# Reading a minibinder's interface on a cold-shock domain protein

The binder covers a surface made of short stretches of strand and a long run of proline-rich loops, where aromatic and aliphatic side chains lie among lysines and arginines. This surface belongs to a CSD domain-containing protein from Candidatus Kaiserbacteria, and the binder is a helical minibinder of 90 residues.

Target sequence: MALERGVVKFFNDEKGYGFLITGEDEELFFHRRNGREVTQAADGALSLSYEPLPKGTCPKTYRTVLFERGRDAKGPVAERWGFDPNPKPCIKINWKGQGGHKYWPKVARPGST

Starting binder: SLFDLDEIYQFVKNNVENYPLSEKVLKEVMEKVKELQKKGKSDEKIIDFVNDFFNKKLEEAASNPKLYNAIMQQAMIFLHAMMEQYKKNQ

This is the structural model for those sequences.
């Protein structure tokens, strides 16, 4: 399963869920229960482990995450996700961003050309 | 300029996980924004500067993951706070 990178847009600690954004200015639902510890192989490859994140985990806004893409009846979701221990440039900030978030910095995907 | 930079500074400082790593970057942007305010630059031009400033800092930090993440959080929080203040005064 390929891992993608995104940034936490917000997280509701009381509800246990939030949304993340990608370099394509896409929003994905994510839930605390699907958070996983991240492991790094000797060659640097990252993967999501079977180990769940602590139950009280509260992802901070704009923290970089790794995730596995999925979809449910309500739209795109992060099936599993974890904190990115080695973030790479995956977004470029554009405060004039498109898609109805005029005052929210729009994130551009690095290398998308 | 309508920006309350002390409010933005405190908000960023309190919400970045690895703030000590990115503190120099935050102080640098604060000084530049103060200079632009003294020169009478429009709020839109100041936001444009901050946006470009942070994108450059992110590119420079690409090989240092902890610093990159701290600057990313800092940039998004800073710009979010600026945009909220800008919108409030339109």
């Amino acid at each position: 399963m390929a891992l993608e990178r995104g940034v936490v847009k917000f997280f509701n600690d009381e509800k246990g869920y939030g949304f993340l954004i990608t370099g394509e200015d896409e929003e994905l639902f994510f839930h605390r229960r699907n958070g996983r510890e991240v492991t790094q192989a000797a060659d640097g490859a990252l993967s999501l482990s079977y180990e769940p994140l602590p139950k009280g985990t509260c992802p901070k806004t704009y923290r970089t995450v790794l995730f596995e893409r999925g979809r449910d009846a309500k739209g795109p979701v992060a099936e599993r996700w974890g904190f990115d221990p080695n973030p790479k440039p995956c977004i470029k900030i554009n405060w004039k961003g498109q898609g109805g978030h005029k005052y929210w910095p729009k994130v551009a995907r690095p290398g998308s050309t | 300029s309508l920006f309350d930079l002390d409010e933005i500074y405190q908000f960023v400082k309190n919400n970045v996980e690895n703030y000590p790593l990115s503190e120099k970057v935050l102080k640098e942007v604060m000084e530049k924004v103060k200079e632009l305010q003294k020169k009478g630059k429009s709020d839109e031009k100041i936001i444009d500067f901050v946006n470009d400033f942070f994108n450059k800092k992110l590119e420079e930090a690409a090989s240092n993951p902890k610093l990159y993440n701290a600057i990313m959080q800092q940039a998004m929080i800073f710009l979010h706070a600026m945009m909220e203040q800008y919108k409030k005064n339109q």

All structures and binding outcomes here are computed, and none has experimental support.

Each variant is compared with the template, the best design so far. Edits are always in the binder, and the residues they contact are the target's. Because edits come in groups, explanations are inferences.

## N55K, N69M and L79T

Are these edits expected to increase affinity?

Prediction: No; a decrease is expected. The variant has no reliable pose, so only the old contacts are known. Asn55 in helix 3 hydrogen-bonds to the Ile93 backbone, and Asn69 in helix 4 to Thr64, while Leu79 only grazes the target. Methionine cannot replace an amide's hydrogen bonds, which may contribute.

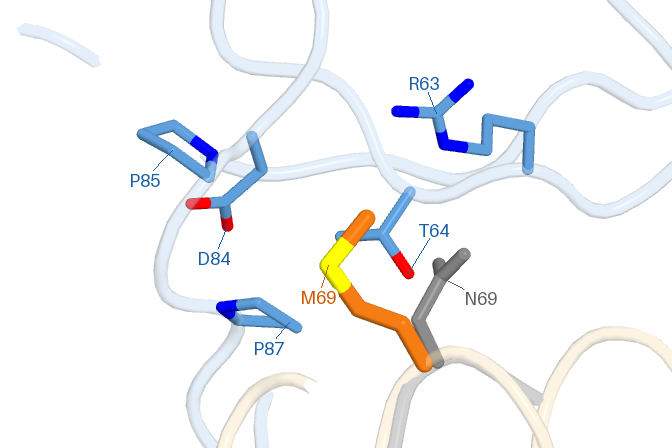
N69M, overlaid on the template's pose, with the old side chain gray, the new one orange and target residues, including Arg63 and Thr64, blue. Throughout, dashed lines are the polar contacts of just the one model drawn; only those that persist from model to model count as bonds in the text.

## N15Q, M72R and I77M

What is the binding outcome of these edits?

Prediction: A reduction, with no dependable pose. In the template, Asn15 brushes Lys60, Ile77 rests on Tyr62, and Met72 lightly touches Tyr62, Thr64 and Ile91. Arginine at 72 may bring charge into a mostly nonpolar spot.

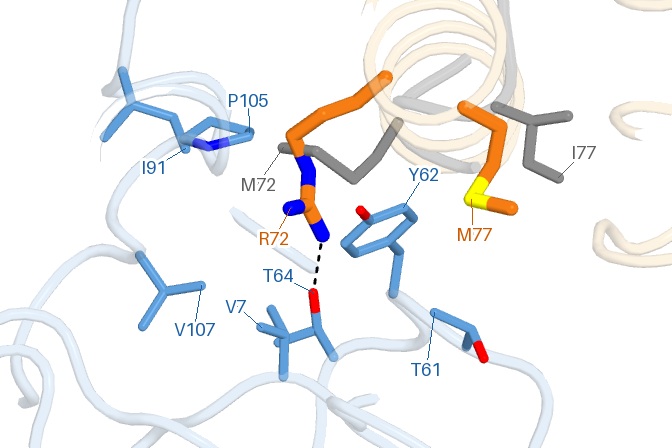
M72R and I77M near target Val7, Tyr62 and Ile91.

## E59M and M72H

Is this a gain-of-affinity pair?

Prediction: No, it reduces affinity, and the binder's placement becomes uncertain. Glu59 in helix 3 has no lasting contact to lose. Suspicion therefore falls on His72, whose polar ring may suit the area around Ile91 less well than methionine.

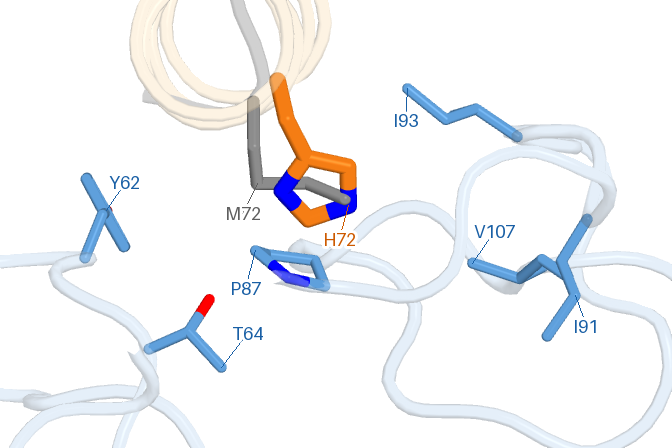
M72H near target Tyr62, Ile91 and Ile93.

## L58G, E59R and M76I

Do these edits make the association less stable?

Prediction: Yes, it becomes less stable, and no clear pose emerges. Met76 in helix 4 lies against Tyr62, Ile93 and Pro105, a fit that shorter, branched isoleucine may not reproduce. Gly58 removes a side chain grazing Ile93 and may loosen helix 3.

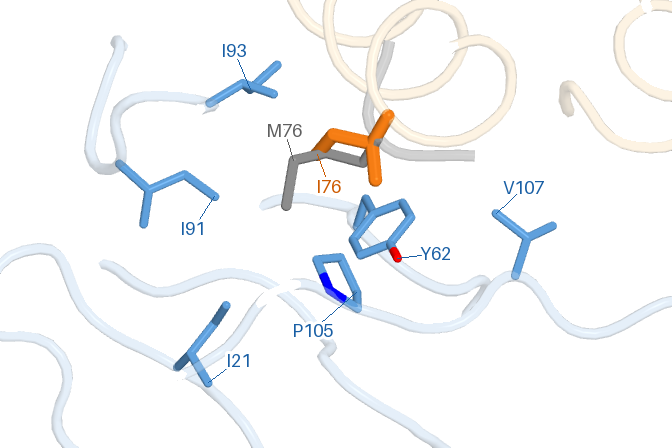
M76I near target Tyr62, Ile93 and Pro105.

## N55Y, P65I and M76F

True or false: these edits would boost affinity.

Prediction: False; affinity goes down, and the pose is unresolved. All three replace interface residues: Asn55 bonds to Ile93, Pro65 sits against Pro85, Asn86 and Pro87, and Met76 meets Tyr62 and Ile93. Rigid rings may fit poorly where an amide and a flexible chain sit.

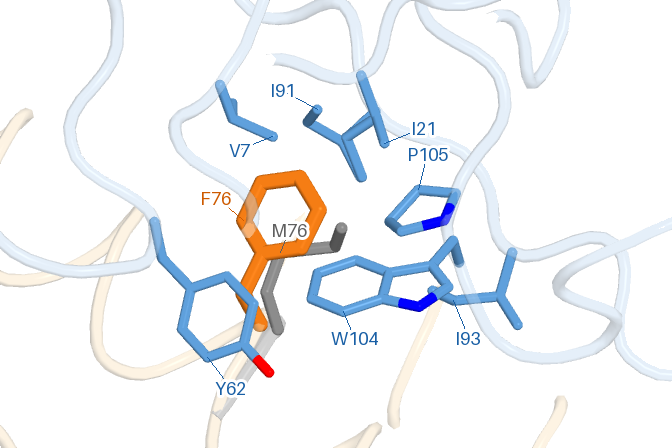
M76F near target Tyr62, Ile93 and Trp104.

## E44M, N55V and Y68W

Are these edits expected to increase affinity?

Prediction: No; a decrease is expected, without a trustworthy pose. Glu44 only skims Trp95, but Tyr68 in helix 4 lies along Pro87, Lys88 and Pro89, where tryptophan adds bulk. Valine cannot make Asn55's side-chain hydrogen bond to Ile93.

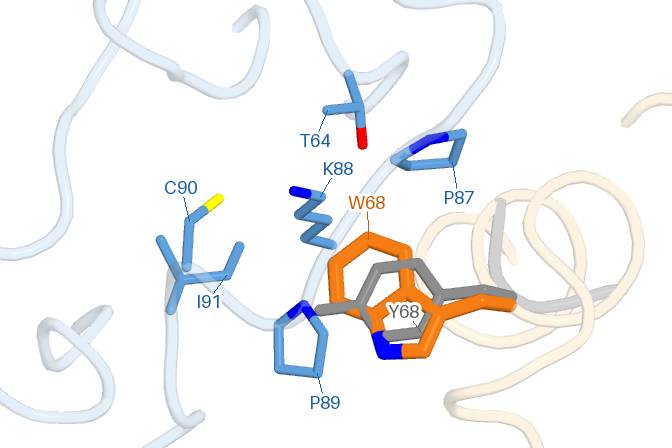
Y68W, overlaid on the template's pose, near target Pro87, Lys88 and Pro89.

## F11I and N69Q

What is the binding outcome of these edits?

Prediction: A large improvement. Gln69 keeps Asn69's hydrogen bonds to Thr64, adds one to the Tyr62 backbone, and packs against Arg63, Thr64 and Pro87. Its extra methylene plausibly lets the same amide reach further along the strand. Binder Met72 also gains contact with Val7. Position 11 in helix 1 has no stable contact before or after, though an indirect role is possible. This variant becomes the template.

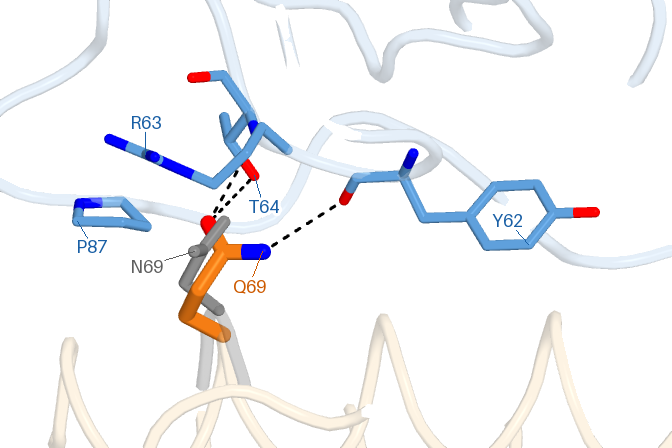
N69Q with target Tyr62, Arg63, Thr64 and Pro87.

## N51I and Q73Y

Is this a gain-of-affinity pair?

Prediction: No, it greatly reduces affinity. Ile51 in helix 3 touches Ile93, Asn94 and Trp95 but cannot make Asn51's hydrogen bonds to the backbone of that loop. Tyr73, like Gln73, rests on Tyr62. The pose shifts, and binder Glu17 loses its salt bridge with Arg63. New contacts elsewhere apparently do not compensate.

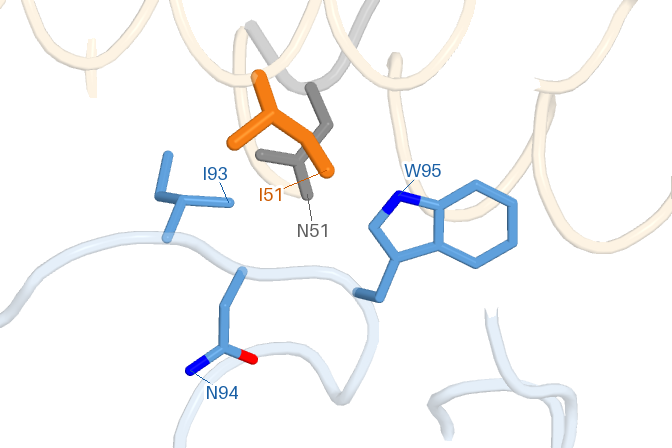
N51I with target Ile93, Asn94 and Trp95.

## E44R and Y86R

Do these edits make the association less stable?

Prediction: Yes, it becomes less stable. Glu44 in helix 3 packs against Trp95 in this template, whereas Arg44 just brushes Gly97. Binder Asp48 and Asn51 trade packing on Trp95 for Lys96. Position 86 has no lasting contact either way. Added positive charge may be unwelcome near this basic surface.

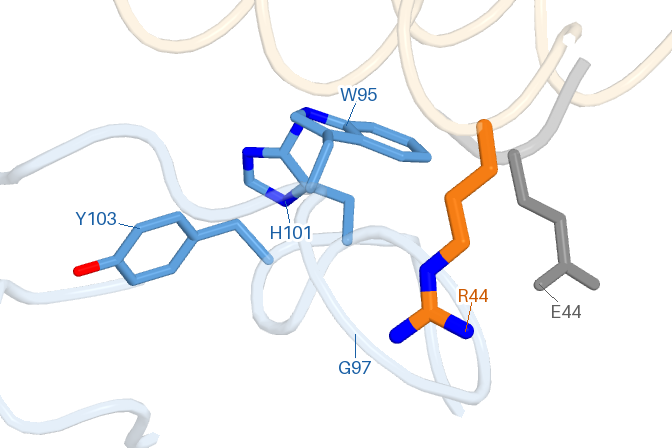
E44R near target Trp95 and Gly97.

## I11F, N51A and Q69N

True or false: these edits would boost affinity.

Prediction: False; affinity falls sharply, and no reliable pose remains. Two edits restore the starting residues, giving up Gln69's reach to the Tyr62 backbone. Alanine also removes the amide with which Asn51 holds the Ile93 and Trp95 backbone, so both polar anchors may suffer.

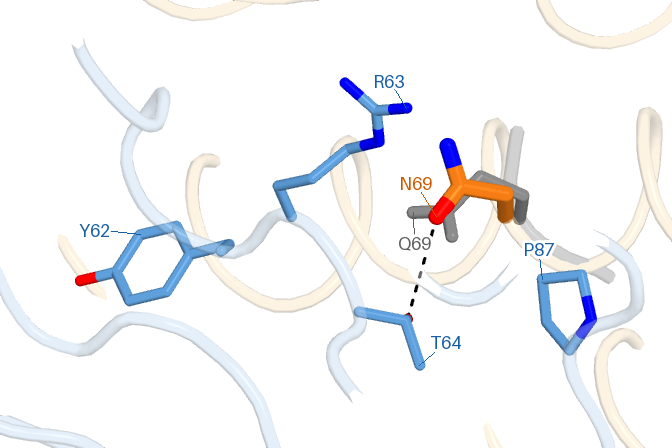
Q69N near target Tyr62, Arg63 and Thr64.

## I47E and M76L

Are these edits expected to increase affinity?

Prediction: No; a large decrease is expected, with the pose in doubt. Ile47 in helix 3 leans on Trp95, where glutamate would substitute charge for nonpolar packing. Leucine stays hydrophobic, but its branching may not match Met76's fit among Tyr62, Ile93 and Trp104.

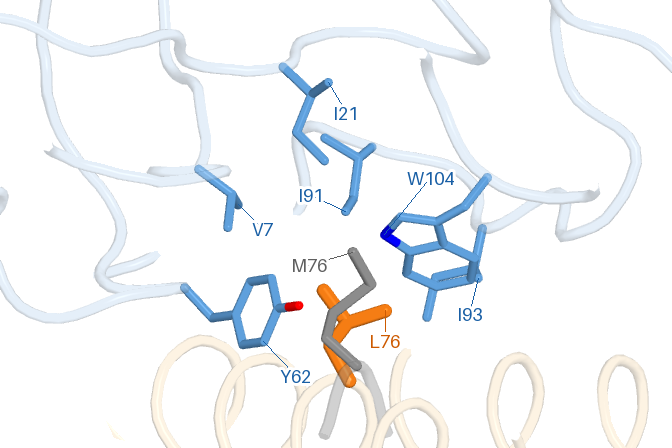
M76L, overlaid on the template's pose, near target Tyr62, Ile93 and Trp104.

## E17D and M76E

What is the binding outcome of these edits?

Prediction: A large reduction, with no settled pose. Asp17 shortens the loop side chain that forms a salt bridge with Arg63. Glu76 puts a carboxylate among Tyr62, Ile93 and Trp104, and burying that charge seems the likelier problem.

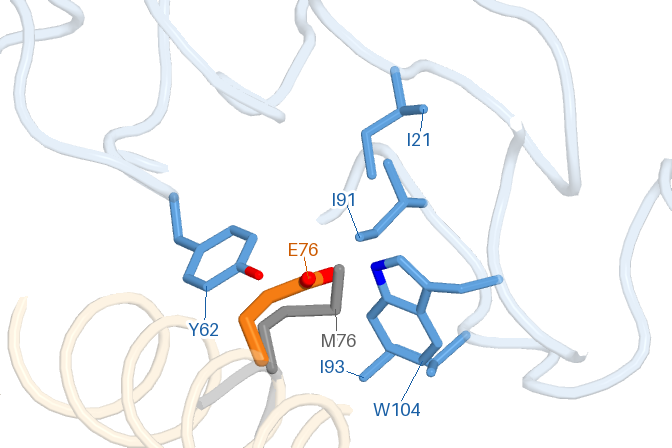
M76E, overlaid on the template's pose, near target Tyr62, Ile93 and Trp104.

## D48I, P65D and H80P

Is this a gain-of-affinity combination?

Prediction: No, affinity drops steeply and the pose is uncertain. Isoleucine cannot keep Asp48's hydrogen bond to Trp95, and aspartate puts charge where Pro65 meets Asn86 and Pro87. His80 only grazes Tyr62 and Trp104, but proline there probably distorts helix 4.

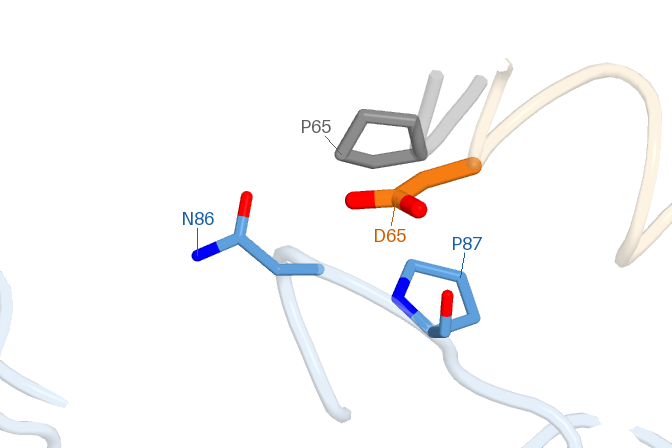
P65D near target Asn86 and Pro87.

## E17D, L58M and Y68W

Do these edits make the association less stable?

Prediction: Yes, it becomes less stable. Each new residue keeps its predecessor's partners: Asp17 bridges to Arg63, Met58 touches Ile93, and Trp68 lies along Pro87 to Pro89. These contacts do not explain the decline. Indirect losses might, since binder Gln69 gives up the Tyr62 backbone and binder Leu79 leaves Trp104.

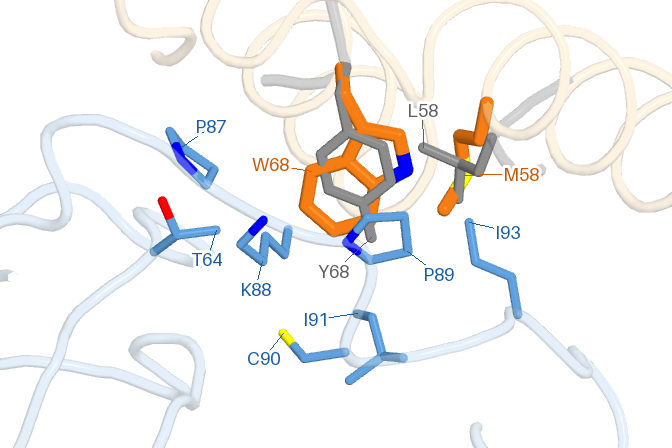
Y68W and L58M with target Pro87, Pro89 and Ile93.

## I47M, N55Q and M72F

True or false: these edits would boost affinity.

Prediction: False; affinity goes down. Met47 stays on Trp95, but Gln55 loses Asn55's hold on Ile93, and binder Asn51 loses its backbone hydrogen bonds too. Phe72 keeps Met72's contact with Val7 but not Ile91. A longer amide seems to suit position 55 less well than position 69.

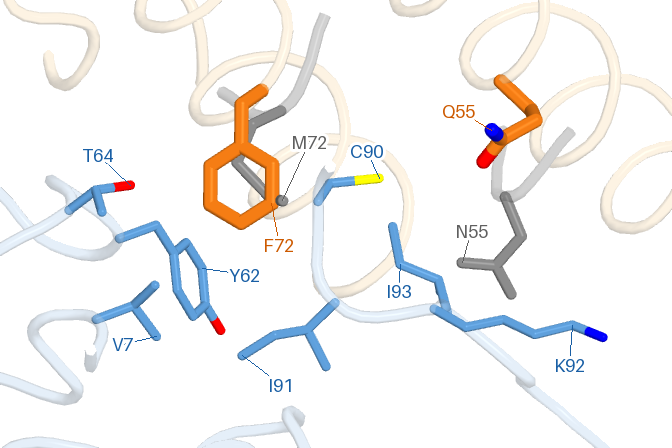
M72F and N55Q near target Val7, Ile91 and Ile93.

## E17L, E44A and L79I

Are these edits expected to increase affinity?

Prediction: No; a large decrease is expected. Leu17 touches Arg63 but cannot form a salt bridge, and Ala44 hardly reaches Trp95. Ile79 meets Trp104 as leucine does. Binder Gln69 loses its hydrogen bonds to Tyr62 and Thr64, suggesting a weaker grip along the strand.

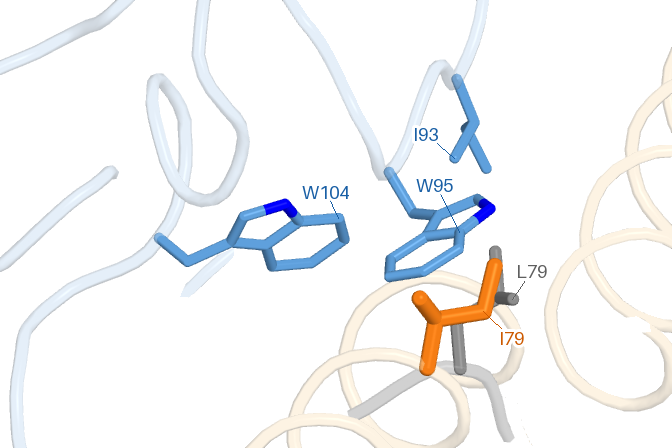
L79I near target Ile93, Trp95 and Trp104.

## D48E, Y68I and K87F

What is the binding outcome of these edits?

Prediction: A large reduction. Glu48 still touches Trp95 but lacks Asp48's hydrogen bond. Ile68 keeps Lys88 and Pro89 but loses Pro87, perhaps because a flat ring covers prolines better. Position 87 of the binder has no stable contact either way, and binder Gln69 loses its bond to the Tyr62 backbone.

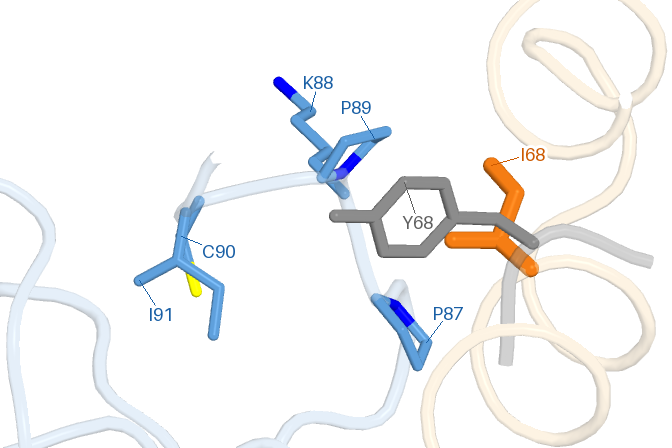
Y68I near target Pro87, Lys88 and Pro89.

## N14E, M72Y and I77M

Is this a gain-of-affinity combination?

Prediction: Yes, affinity improves greatly. Where Met72 touches Val7 and Ile91, Tyr72 packs against Tyr62, Pro89 and Ile93 and hydrogen-bonds to the Ile91 backbone. Met77 extends Ile77's contact with Tyr62 to Thr61 and Val107. Glu14 in helix 1 reaches Pro110, whereas Asn14 has no stable partner. Binder His80 gains a hydrogen bond to Tyr62, although some packing along the proline-rich loop is lost.

Tyrosine may fit by combining a ring with a hydroxyl, which phenylalanine lacks. I77M also appears in the weaker variant with M72R, so it does not ensure a gain. All three edits enter the new template.

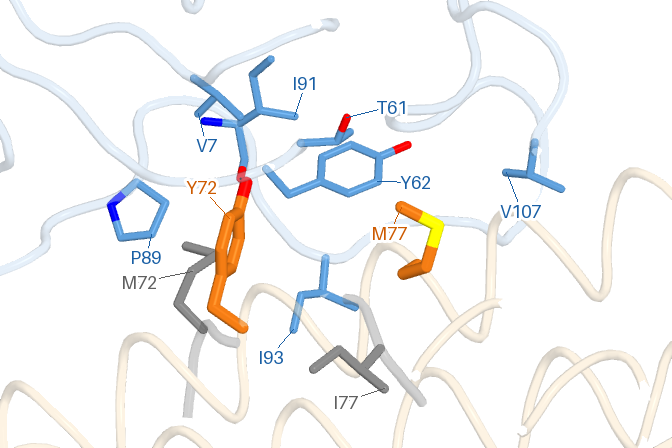
M72Y and I77M with target Tyr62, Ile91, Ile93 and Val107.

## L58Y and L79I

Do these edits make the association less stable?

Prediction: Yes, it becomes much less stable. Leu58 packs against Ile93, which Tyr58 only grazes. Ile79 exchanges Leu79's contact with Trp95 for Ile93 and Trp104. Binder Tyr72 loses Ile93, and binder Asn51 loses its bond to the Trp95 backbone, suggesting that this cluster is sensitive to side-chain shape.

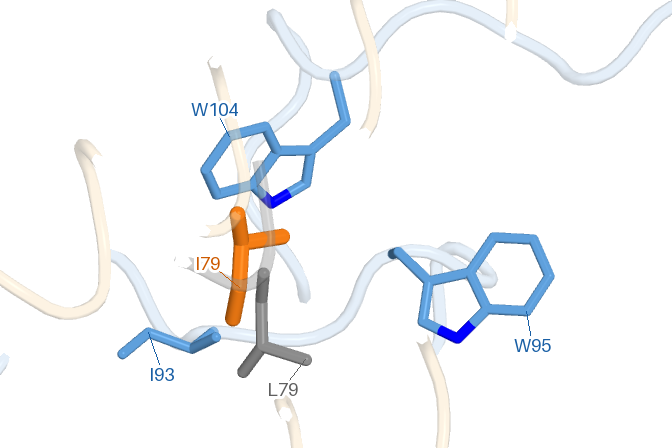
L79I with target Ile93, Trp95 and Trp104.

## The resulting design

The best design carries F11I, N14E, N69Q, M72Y and I77M. It is predicted to bind far better than the start, and its interface is modelled with confidence.

Final binder: SLFDLDEIYQIVKENVENYPLSEKVLKEVMEKVKELQKKGKSDEKIIDFVNDFFNKKLEEAASNPKLYQAIYQQAMMFLHAMMEQYKKNQ

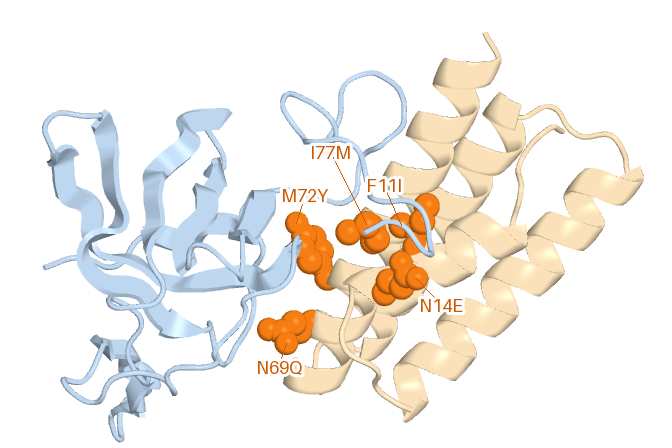
The final complex, with the target pale blue, the binder pale orange and side chains that differ from the start as orange spheres.

## What this target wants from a binder

The predictions favor a hydrophobic center on helix 4, facing the target's Tyr62, Ile93 and Trp95. It uses flexible methionines at 76 and 77, leucine at 79, and a tyrosine at 72 that also bonds to the Ile91 backbone. Leu58 supports it from helix 3, Tyr68 covers Pro87 and Pro89, and His80 bonds to Tyr62 and the Pro105 backbone.

Around this center, they favor amides of suitable length: asparagines at 51 and 55 for the backbone of Trp95 and Ile93, and glutamine at 73 for that of Thr61. Glutamine is also favored at 69, although in the final model it packs against Arg63 and Pro87 without its earlier hydrogen bonds. At the rim, binder Glu7, Glu17 and Asp52 pair with target Arg109, Arg63 and Lys96, while binder Ile11 and Glu14 rest on Pro110.

No edit is tested alone, so the cautions are patterns. The predictions argue against charge in the hydrophobic center, proline at 80, and replacing Glu17, Asn51, Asn55, Tyr68, Met76 or Leu79. Even similar side chains at those positions appear only in variants with weaker predicted binding.